# Minibinder variants against replication factor A protein 3

The target was replication factor A protein 3 from Ustilaginomycotina.

Target sequence: MEATPMINSSMLPSFRGKTVRVVGKVEKVVDTLLLLQTSDLGVIEVHLSLDTVVSANTYIEVIGKVSDSGDQLREFTTVQFGESLDLNLVEQAVQVSAKYPEIFSAGGEGES

Starting binder sequence: SNLSSSRRRWTRYAARYARLFAHQVRTEPGRREAYRRPFAVLVRLLHQQGVALTEEAVDLFEEVARLLGGEEAERMLRILAEFR

Folding the sequences together gives this model.
């Protein structure tokens, strides 16, 4: 049971090769390529698994691995949040998660 | 779509966070003011997402709210009551 940090688009290059959580709004989906507007209002490319179905203008959490180039995310799993979510609140959660690892990272990162 | 089945992962996250918050707030009373904002952010996110919480998680979150106190504590307790 590993910690999976919640991050935004600006943090993606810092997590090359790592598994992360990204919450955002589905802007567009073409086949398995997803354009996801993240909590800091950037846009990232997500490569969806074949069995993942998402709809434009819905909010999701993508759990996946950051590409070695640091600009894409390979999706492992997707959590649906429906048609309404406050991305500013999500961005606050990203920031407090980074600032308070003893709460948000301790159990999930294997660091007790 | 069935949002409740998608939120089961977050029920587990919330239970873990409730235990960690309770531990930190109990053992670090000098940091209680610092914990008010991250606690409020978490509770509001869980509420907005409609995450189902275990009884233990709600009880722990309520204890945390009472220990943290302050103006936000009453608002947090009202939100937490909605999970029951």
């Amino acid at each position: 049971m590993e910690a999976t940090p919640m991050i935004n688009s600006s943090m993606l290059p810092s997590f090359r090769g790592k598994t992360v959580r990204v919450v955002g709004k589905v802007e567009k989906v073409v086949d398995t390529l997803l354009l996801l507007q993240t909590s800091d209002l950037g846009v990232i490319e997500v490569h969806l698994s074949l069995d993942t179905v998402v709809s434009a203008n819905t909010y999701i959490e993508v759990i996946g691995k950051v590409s070695d180039s640091g600009d894409q995310l390979r999706e492992f799993t997707t959590v649906q949040f429906g048609e309404s979510l406050d991305l500013n609140l999500v961005e606050q959660a990203v920031q407090v998660s980074a600032k308070y690892p003893e709460i948000f990272s301790a159990g999930g990162e294997g660091e007790s | 779509s069935n949002l409740s089945s998608s939120r089961r992962r977050w029920t587990r996250y919330a239970a873990r966070y409730a235990r960690l918050f309770a531990h930190q707030v109990r053992t670090e009373p000098g940091r209680r003011e610092a914990y008010r904002r991250p606690f409020a952010v978490l509770v509001r996110l869980l509420h907005q997402q409609g995450v189902a919480l275990t009884e233990e998680a709600v009880d722990l979150f309520e204890e945390v709210a009472r220990l943290l106190g302050g103006e936000e504590a009453e608002r947090m307790l009202r939100i937490l009551a909605e999970f029951r």

Every structure and binding outcome here was predicted from a modeled interface, and none was measured.

## 1. F21L and Q49R

The first candidate introduced F21L and Q49R into the starting binder, the current lead. In binder helix 1, F21 had rested against target I103 and F104, while Q49 in helix 2 had met target F81. The pair was predicted to be strongly affinity-reducing. No reliable bound structure emerged. Lost aromatic packing or a new charge beside F81 could have been responsible.

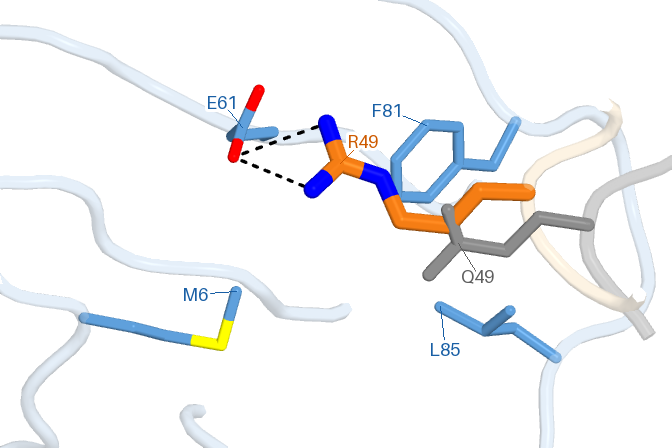
Q49R near target E61, F81 and L85, with the old side chain in gray, the new one in orange and target residues in blue. Throughout, dashed lines are the polar contacts of just the one model drawn; some don't hold up in repeat predictions, and the text doesn't count them.

## 2. P38L

P38L replaced a helix 2 proline that lay against target V96 and Y100. Predicted binding trailed far behind that of the current lead. The binder could not be placed with confidence. Leucine usually suits a helix better than proline, so the compact ring probably supplied a shape that this site needed.

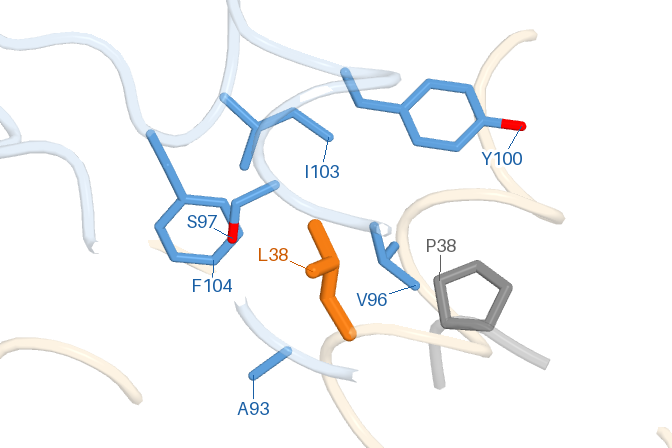
P38L beside target V96, Y100 and F104.

## 3. W10L and Q24N

W10L and Q24N both altered helix 1. Binder W10 had touched target M6, E61 and F81, hydrogen-bonding to E61, and Q24 had met target E102 and I103. Introducing them gave much looser predicted binding. The bound arrangement was uncertain. Leucine lacks tryptophan's broad ring and hydrogen-bond donor, although the shorter reach of N24 may also have mattered.

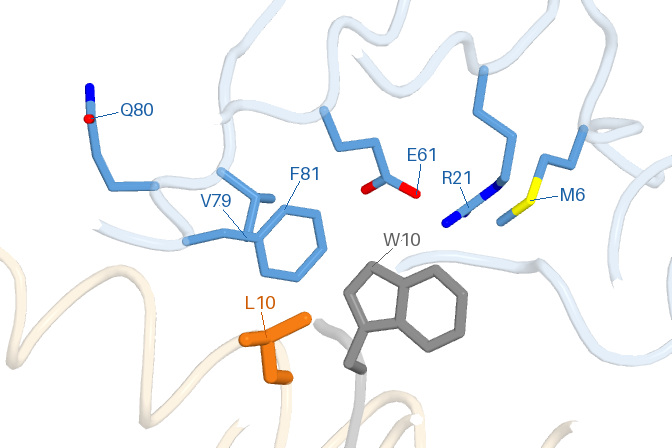
W10L among target M6, E61 and F81.

## 4. R37H and R44Y

R37H and R44Y replaced helix 2 arginines: R37 had grazed target Q92 and V96, and R44 had leaned on target L89. The prediction marked the pair as sharply affinity-reducing. Both new residues kept those contacts, but binder Y17 lost its hydrogen bond to target R21. The local contacts did not explain so large a drop.

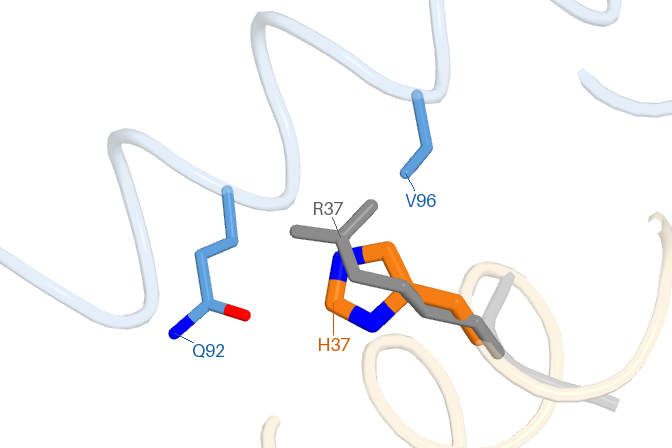
R37H next to target Q92 and V96.

## 5. W10Q and F21I

W10Q removed the binder ring that met target M6, E61 and F81, and F21I removed the one against target I103 and F104. Modeled binding fell well short of the current lead's. No dependable complex was obtained. The smaller side chains may have left both patches poorly covered, though their effects could not be separated.

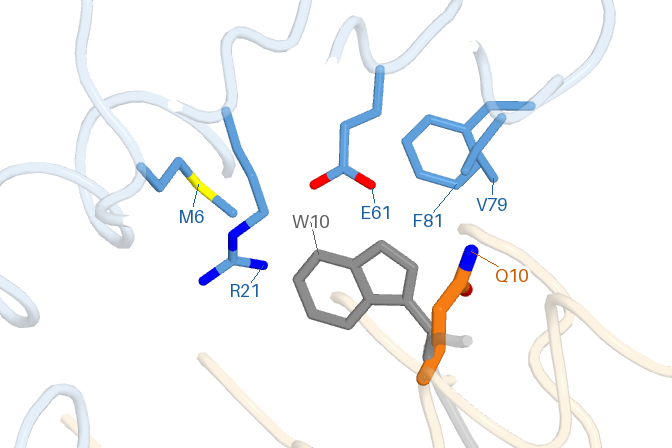
W10Q, overlaid on the current lead's pose, near target M6, E61 and F81.

## 6. L20E and V41A

L20E changed a helix 1 leucine touching target I103 and A106, while V41A changed a helix 2 valine seated against target Q92, A93 and V96. With both in place, predicted binding loosened greatly. The binder's position was unresolved. An acid near backbone carbonyls, or a gap left by alanine, might have accounted for this.

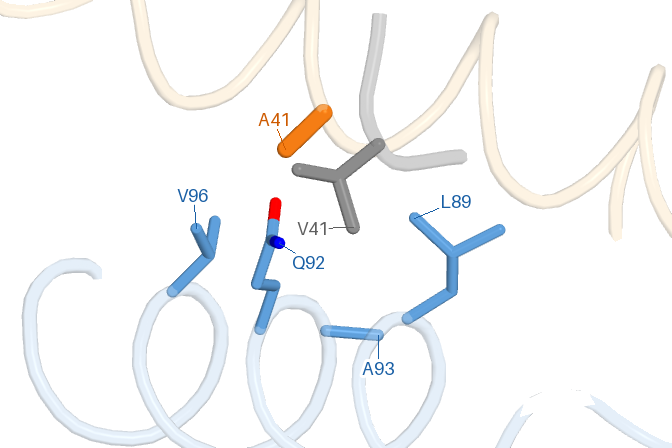
V41A facing target Q92, A93 and V96.

## 7. R16I

R16I replaced a helix 1 arginine that lay against target G107. The substitution was computed to be strongly affinity-reducing. Its contacts could not be assigned reliably. A long, flexible, polar side chain probably suited the exposed backbone of this glycine-rich target loop better than a branched hydrocarbon.

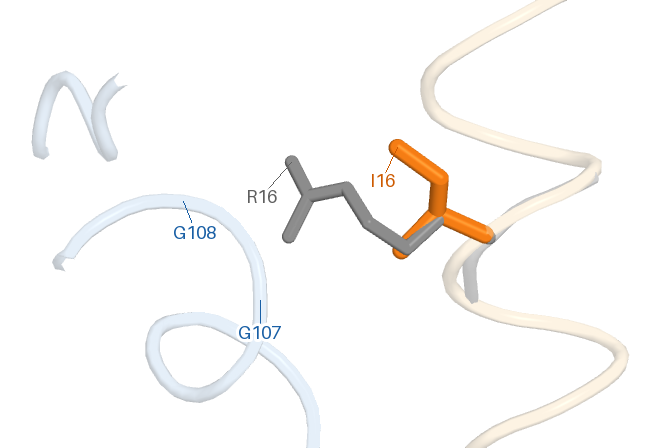
R16I, superimposed on the current lead's pose, beside target G107 and G108.

## 8. V41K

V41K put lysine where the binder's valine had nestled against target Q92, A93 and V96. This variant's predicted binding lagged far behind the current lead's. No convincing placement was found. Lysine was probably too long for this close approach between helices, and partly burying its charge would have added a cost.

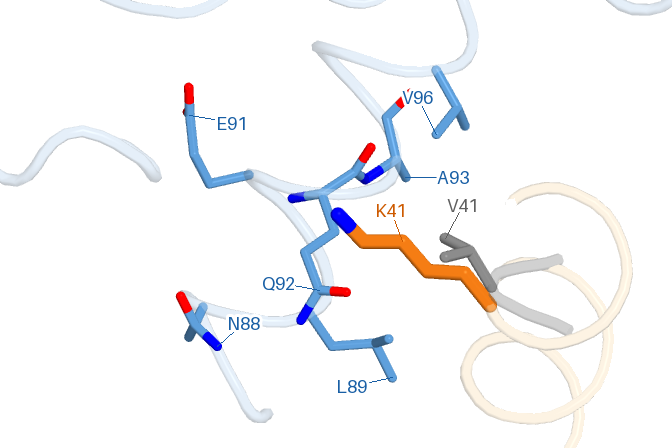
V41K, laid onto the current lead's pose, near target Q92, A93 and V96.

## 9. L20F and F21G

L20F enlarged the binder residue touching target I103 and A106, while F21G removed the side chain against target I103 and F104. Together they gave much looser modeled binding. The interface was poorly defined. Glycine may have both emptied a hydrophobic contact and destabilized helix 1, although F20 could have contributed.

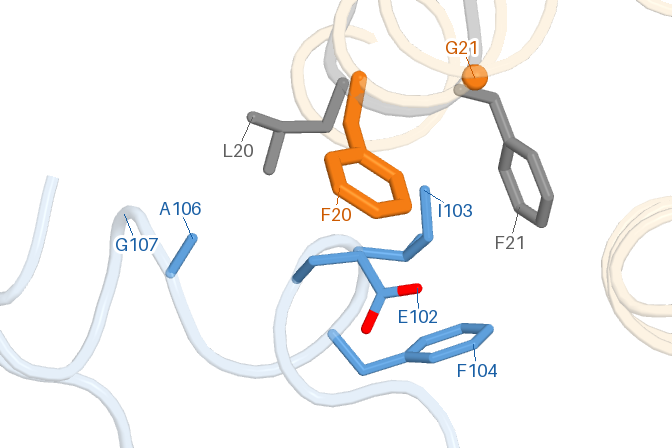
L20F and F21G, overlaid on the current lead's pose, with target I103, F104 and A106.

## 10. S6A and L20Y

S6A and L20Y changed helix 1, where S6 had met target V79 and L20 had met target I103 and A106. The predicted effect was a large reduction in affinity. No trustworthy bound geometry resulted. Either the missing serine hydroxyl or a bulky ring at the end of the target helix might have been the cause.

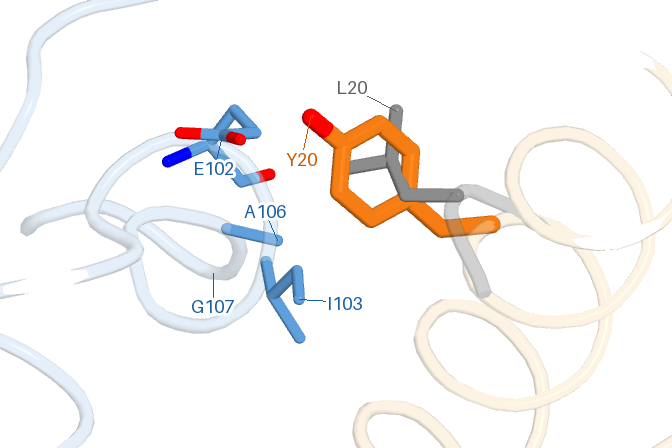
L20Y close to target E102, I103 and A106.

## 11. F21V

F21V alone shrank the binder side chain lying on target I103 and F104. Computed binding was far weaker than the current lead's. The model did not settle on a bound arrangement. Because valine is also nonpolar, the result suggested that phenylalanine's reach and flat surface mattered beyond its hydrophobicity.

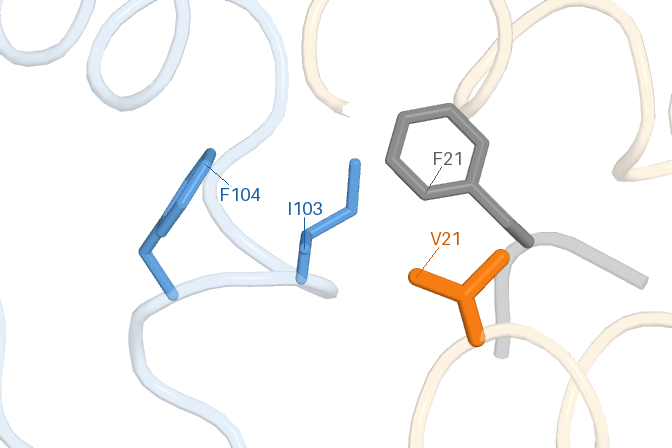
F21V opposite target I103 and F104.

## 12. Y35N and R44S

Y35N and R44S shortened side chains in helix 2. Binder Y35 had lain against target Y100 and hydrogen-bonded to target E102, while R44 had touched target L89. Introducing both loosened predicted binding considerably. The new contacts remained uncertain. Either replacement may have been too short to reach its former partners.

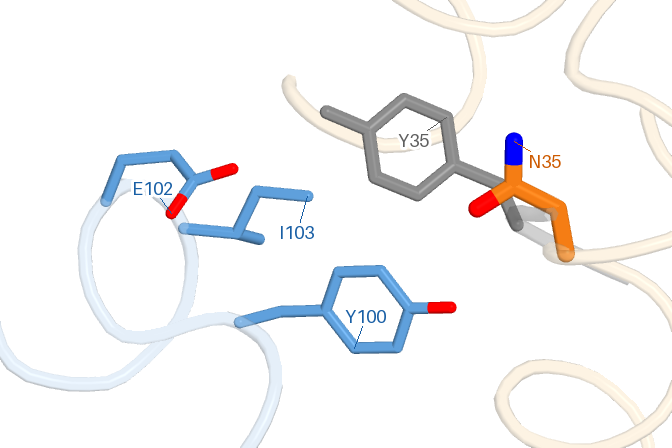
Y35N near target Y100, E102 and I103.

## 13. L20I and R37P

L20I reshaped the binder residue against target I103 and A106, and R37P replaced the arginine that brushed target Q92 and V96. The pair was predicted to be affinity-reducing, so the starting binder remained the current lead. I20 kept I103 but lost A106, and P37 made no lasting target contact. The reduced packing, or proline disturbing helix 2, could have explained the decline.

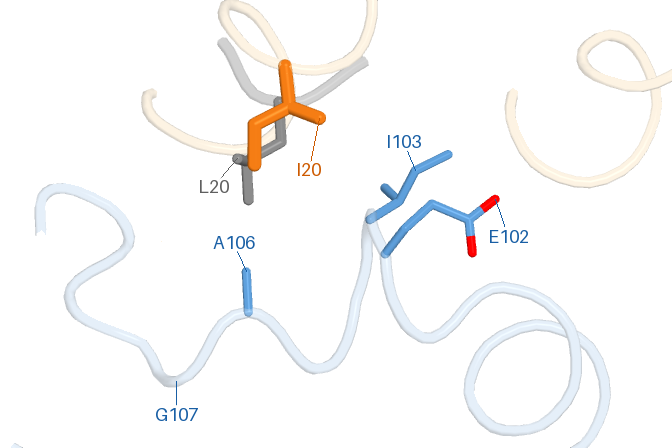
L20I alongside target I103 and A106.

## 14. V41L

V41L lengthened the binder side chain against target Q92, A93 and V96 while keeping it nonpolar. Expected binding trailed the current lead's by a wide margin. The complex could not be modeled confidently. Taken with V41K, this suggested a tight limit on size or shape at position 41, regardless of charge.

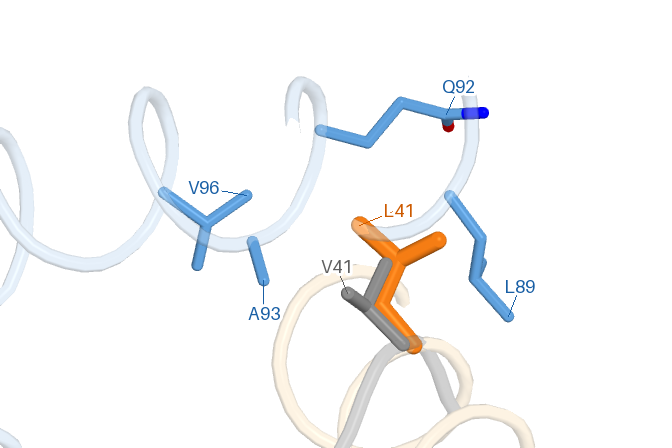
V41L with target L89, Q92, A93 and V96.

## 15. Y13R and L20R

Y13R and L20R placed arginines in helix 1, where Y13 had leaned on target R21 and L20 on target I103 and A106. Introducing them gave tighter predicted binding, and this candidate became the current lead.

Binder R13 formed a salt bridge with target E61, although it also sat near the like charge of target R21. Binder R20 retained the leucine's partners and added a hydrogen bond to the I103 backbone. Elsewhere, binder R9 lost contact with target I63. The new polar interactions probably outweighed these costs, but neither substitution could be credited alone.

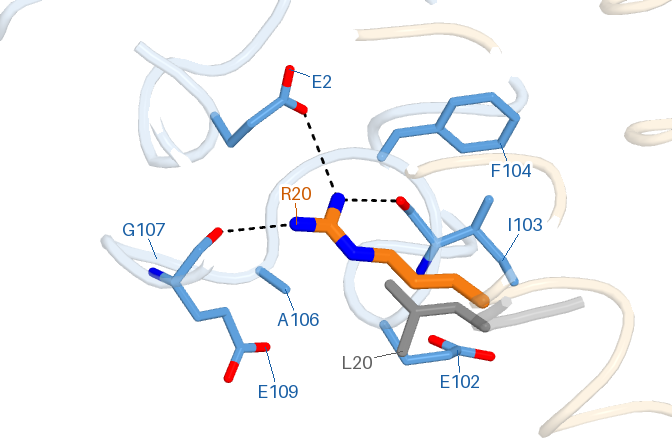
L20R among target E102, I103, F104 and A106.

## 16. R20N

R20N, made with R13 retained, shortened the binder arginine that touched target I103 and A106 and hydrogen-bonded to the I103 backbone. Predicted binding surpassed that of the current lead, and the substitution was carried forward.

N20 stayed against I103 and hydrogen-bonded to the backbones of both I103 and A106. Its short amide seemed well suited to the exposed backbone where the target helix gave way to a loop. More distant shifts may also have counted: binder R9 regained target I63, and W10 gained packing and a hydrogen bond with target E61. Meanwhile, binder S6 lost target Q80, and binder F21 lost target F104.

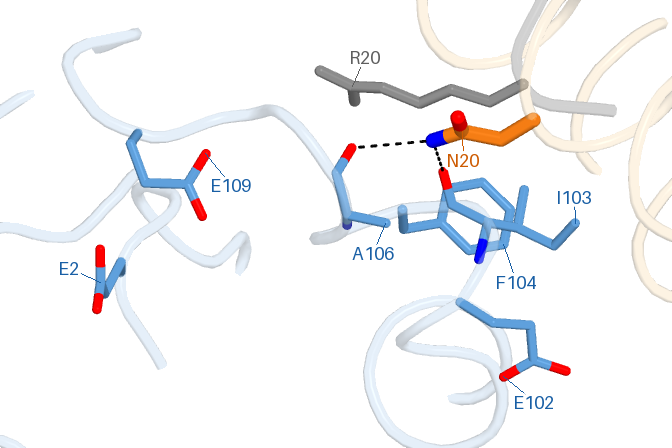
R20N beside target I103, F104 and A106.

## 17. S6F and Q48Y

S6F and Q48Y added aromatic rings. In the current lead, S6 touched target V79 and hydrogen-bonded to the target T78 backbone. Q48 in helix 2 met target L85, D86 and L89, hydrogen-bonding to the D86 backbone. The pair was computed to be affinity-reducing and was not kept.

F6 lay against target V79 and F81, while Y48 touched L85 and D86 and hydrogen-bonded to target S84. The earlier backbone bonds disappeared, as did binder W10's interactions with target E61 and R9's with target I63. New packing, including binder L45 against target L89, apparently did not compensate.

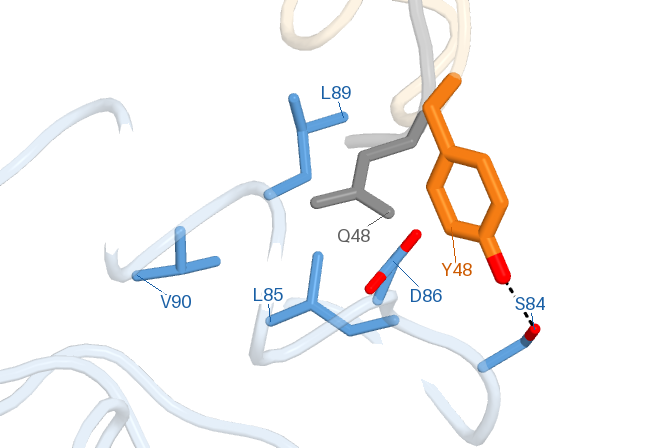
Q48Y near target S84, L85, D86 and L89.

## 18. Q48S

Q48S shortened the binder glutamine that reached target L85, L89 and the D86 backbone. With it in place, predicted binding held about steady, and the current lead was retained.

S48 only skimmed L89. Binder W10 lost its hold on target E61, and L45 lost target V90. However, binder S6 gained packing and a backbone hydrogen bond at target Q80, and R9 reached target V79. These gains may have offset the losses, or Q48's contacts may have contributed little.

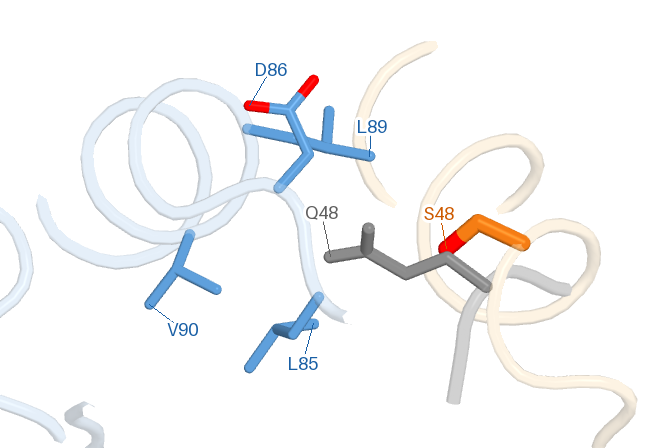
Q48S with target L85, D86 and L89.

## The best design

The best design was candidate 16, which differed from the start by Y13R and L20N and was predicted to bind far more tightly.

Final sequence: SNLSSSRRRWTRRAARYARNFAHQVRTEPGRREAYRRPFAVLVRLLHQQGVALTEEAVDLFEEVARLLGGEEAERMLRILAEFR

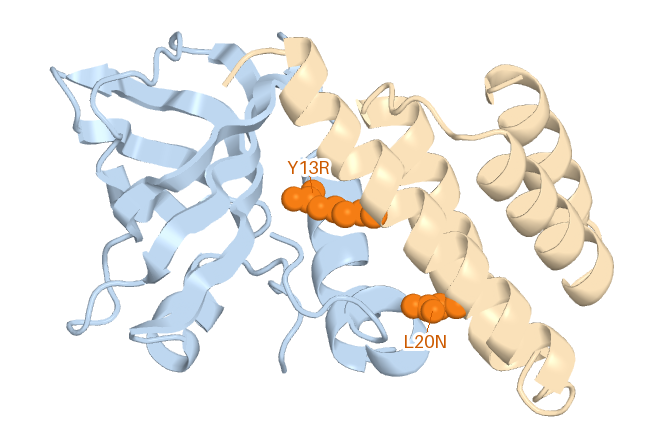
The final complex, with the target in pale blue, the binder in pale orange and the Y13R and L20N side chains as orange spheres.

## What the predictions favored

Along binder helix 1, the predictions favored aromatic packing combined with well-placed polar groups. W10 met target E61 and F81, Y17 linked target R21 and F104, and binder F21 covered target I103. Position 20 did best as asparagine, bonding to the target backbone. R13 paired with target E61, though its benefit was never isolated. R16 engaged the backbone of target F104 and A106 and formed a salt bridge with target E111.

Along helix 2, they favored compact residues against the target's helical surface: P38 at target V96 and Y100, and V41 at target Q92, A93 and V96. Binder Y35 and the loop residue R31 supplied polar partners for target E102. Position 48 tolerated serine in place of glutamine.

The clearest changes to avoid, each predicted to be very costly alone, were valine at binder position 21, isoleucine at 16, leucine at 38, and leucine or lysine at 41. Replacing W10, Y35, R37 or R44, or putting an aromatic or acidic residue at 20, also accompanied weaker predicted binding, but that evidence came only from paired substitutions.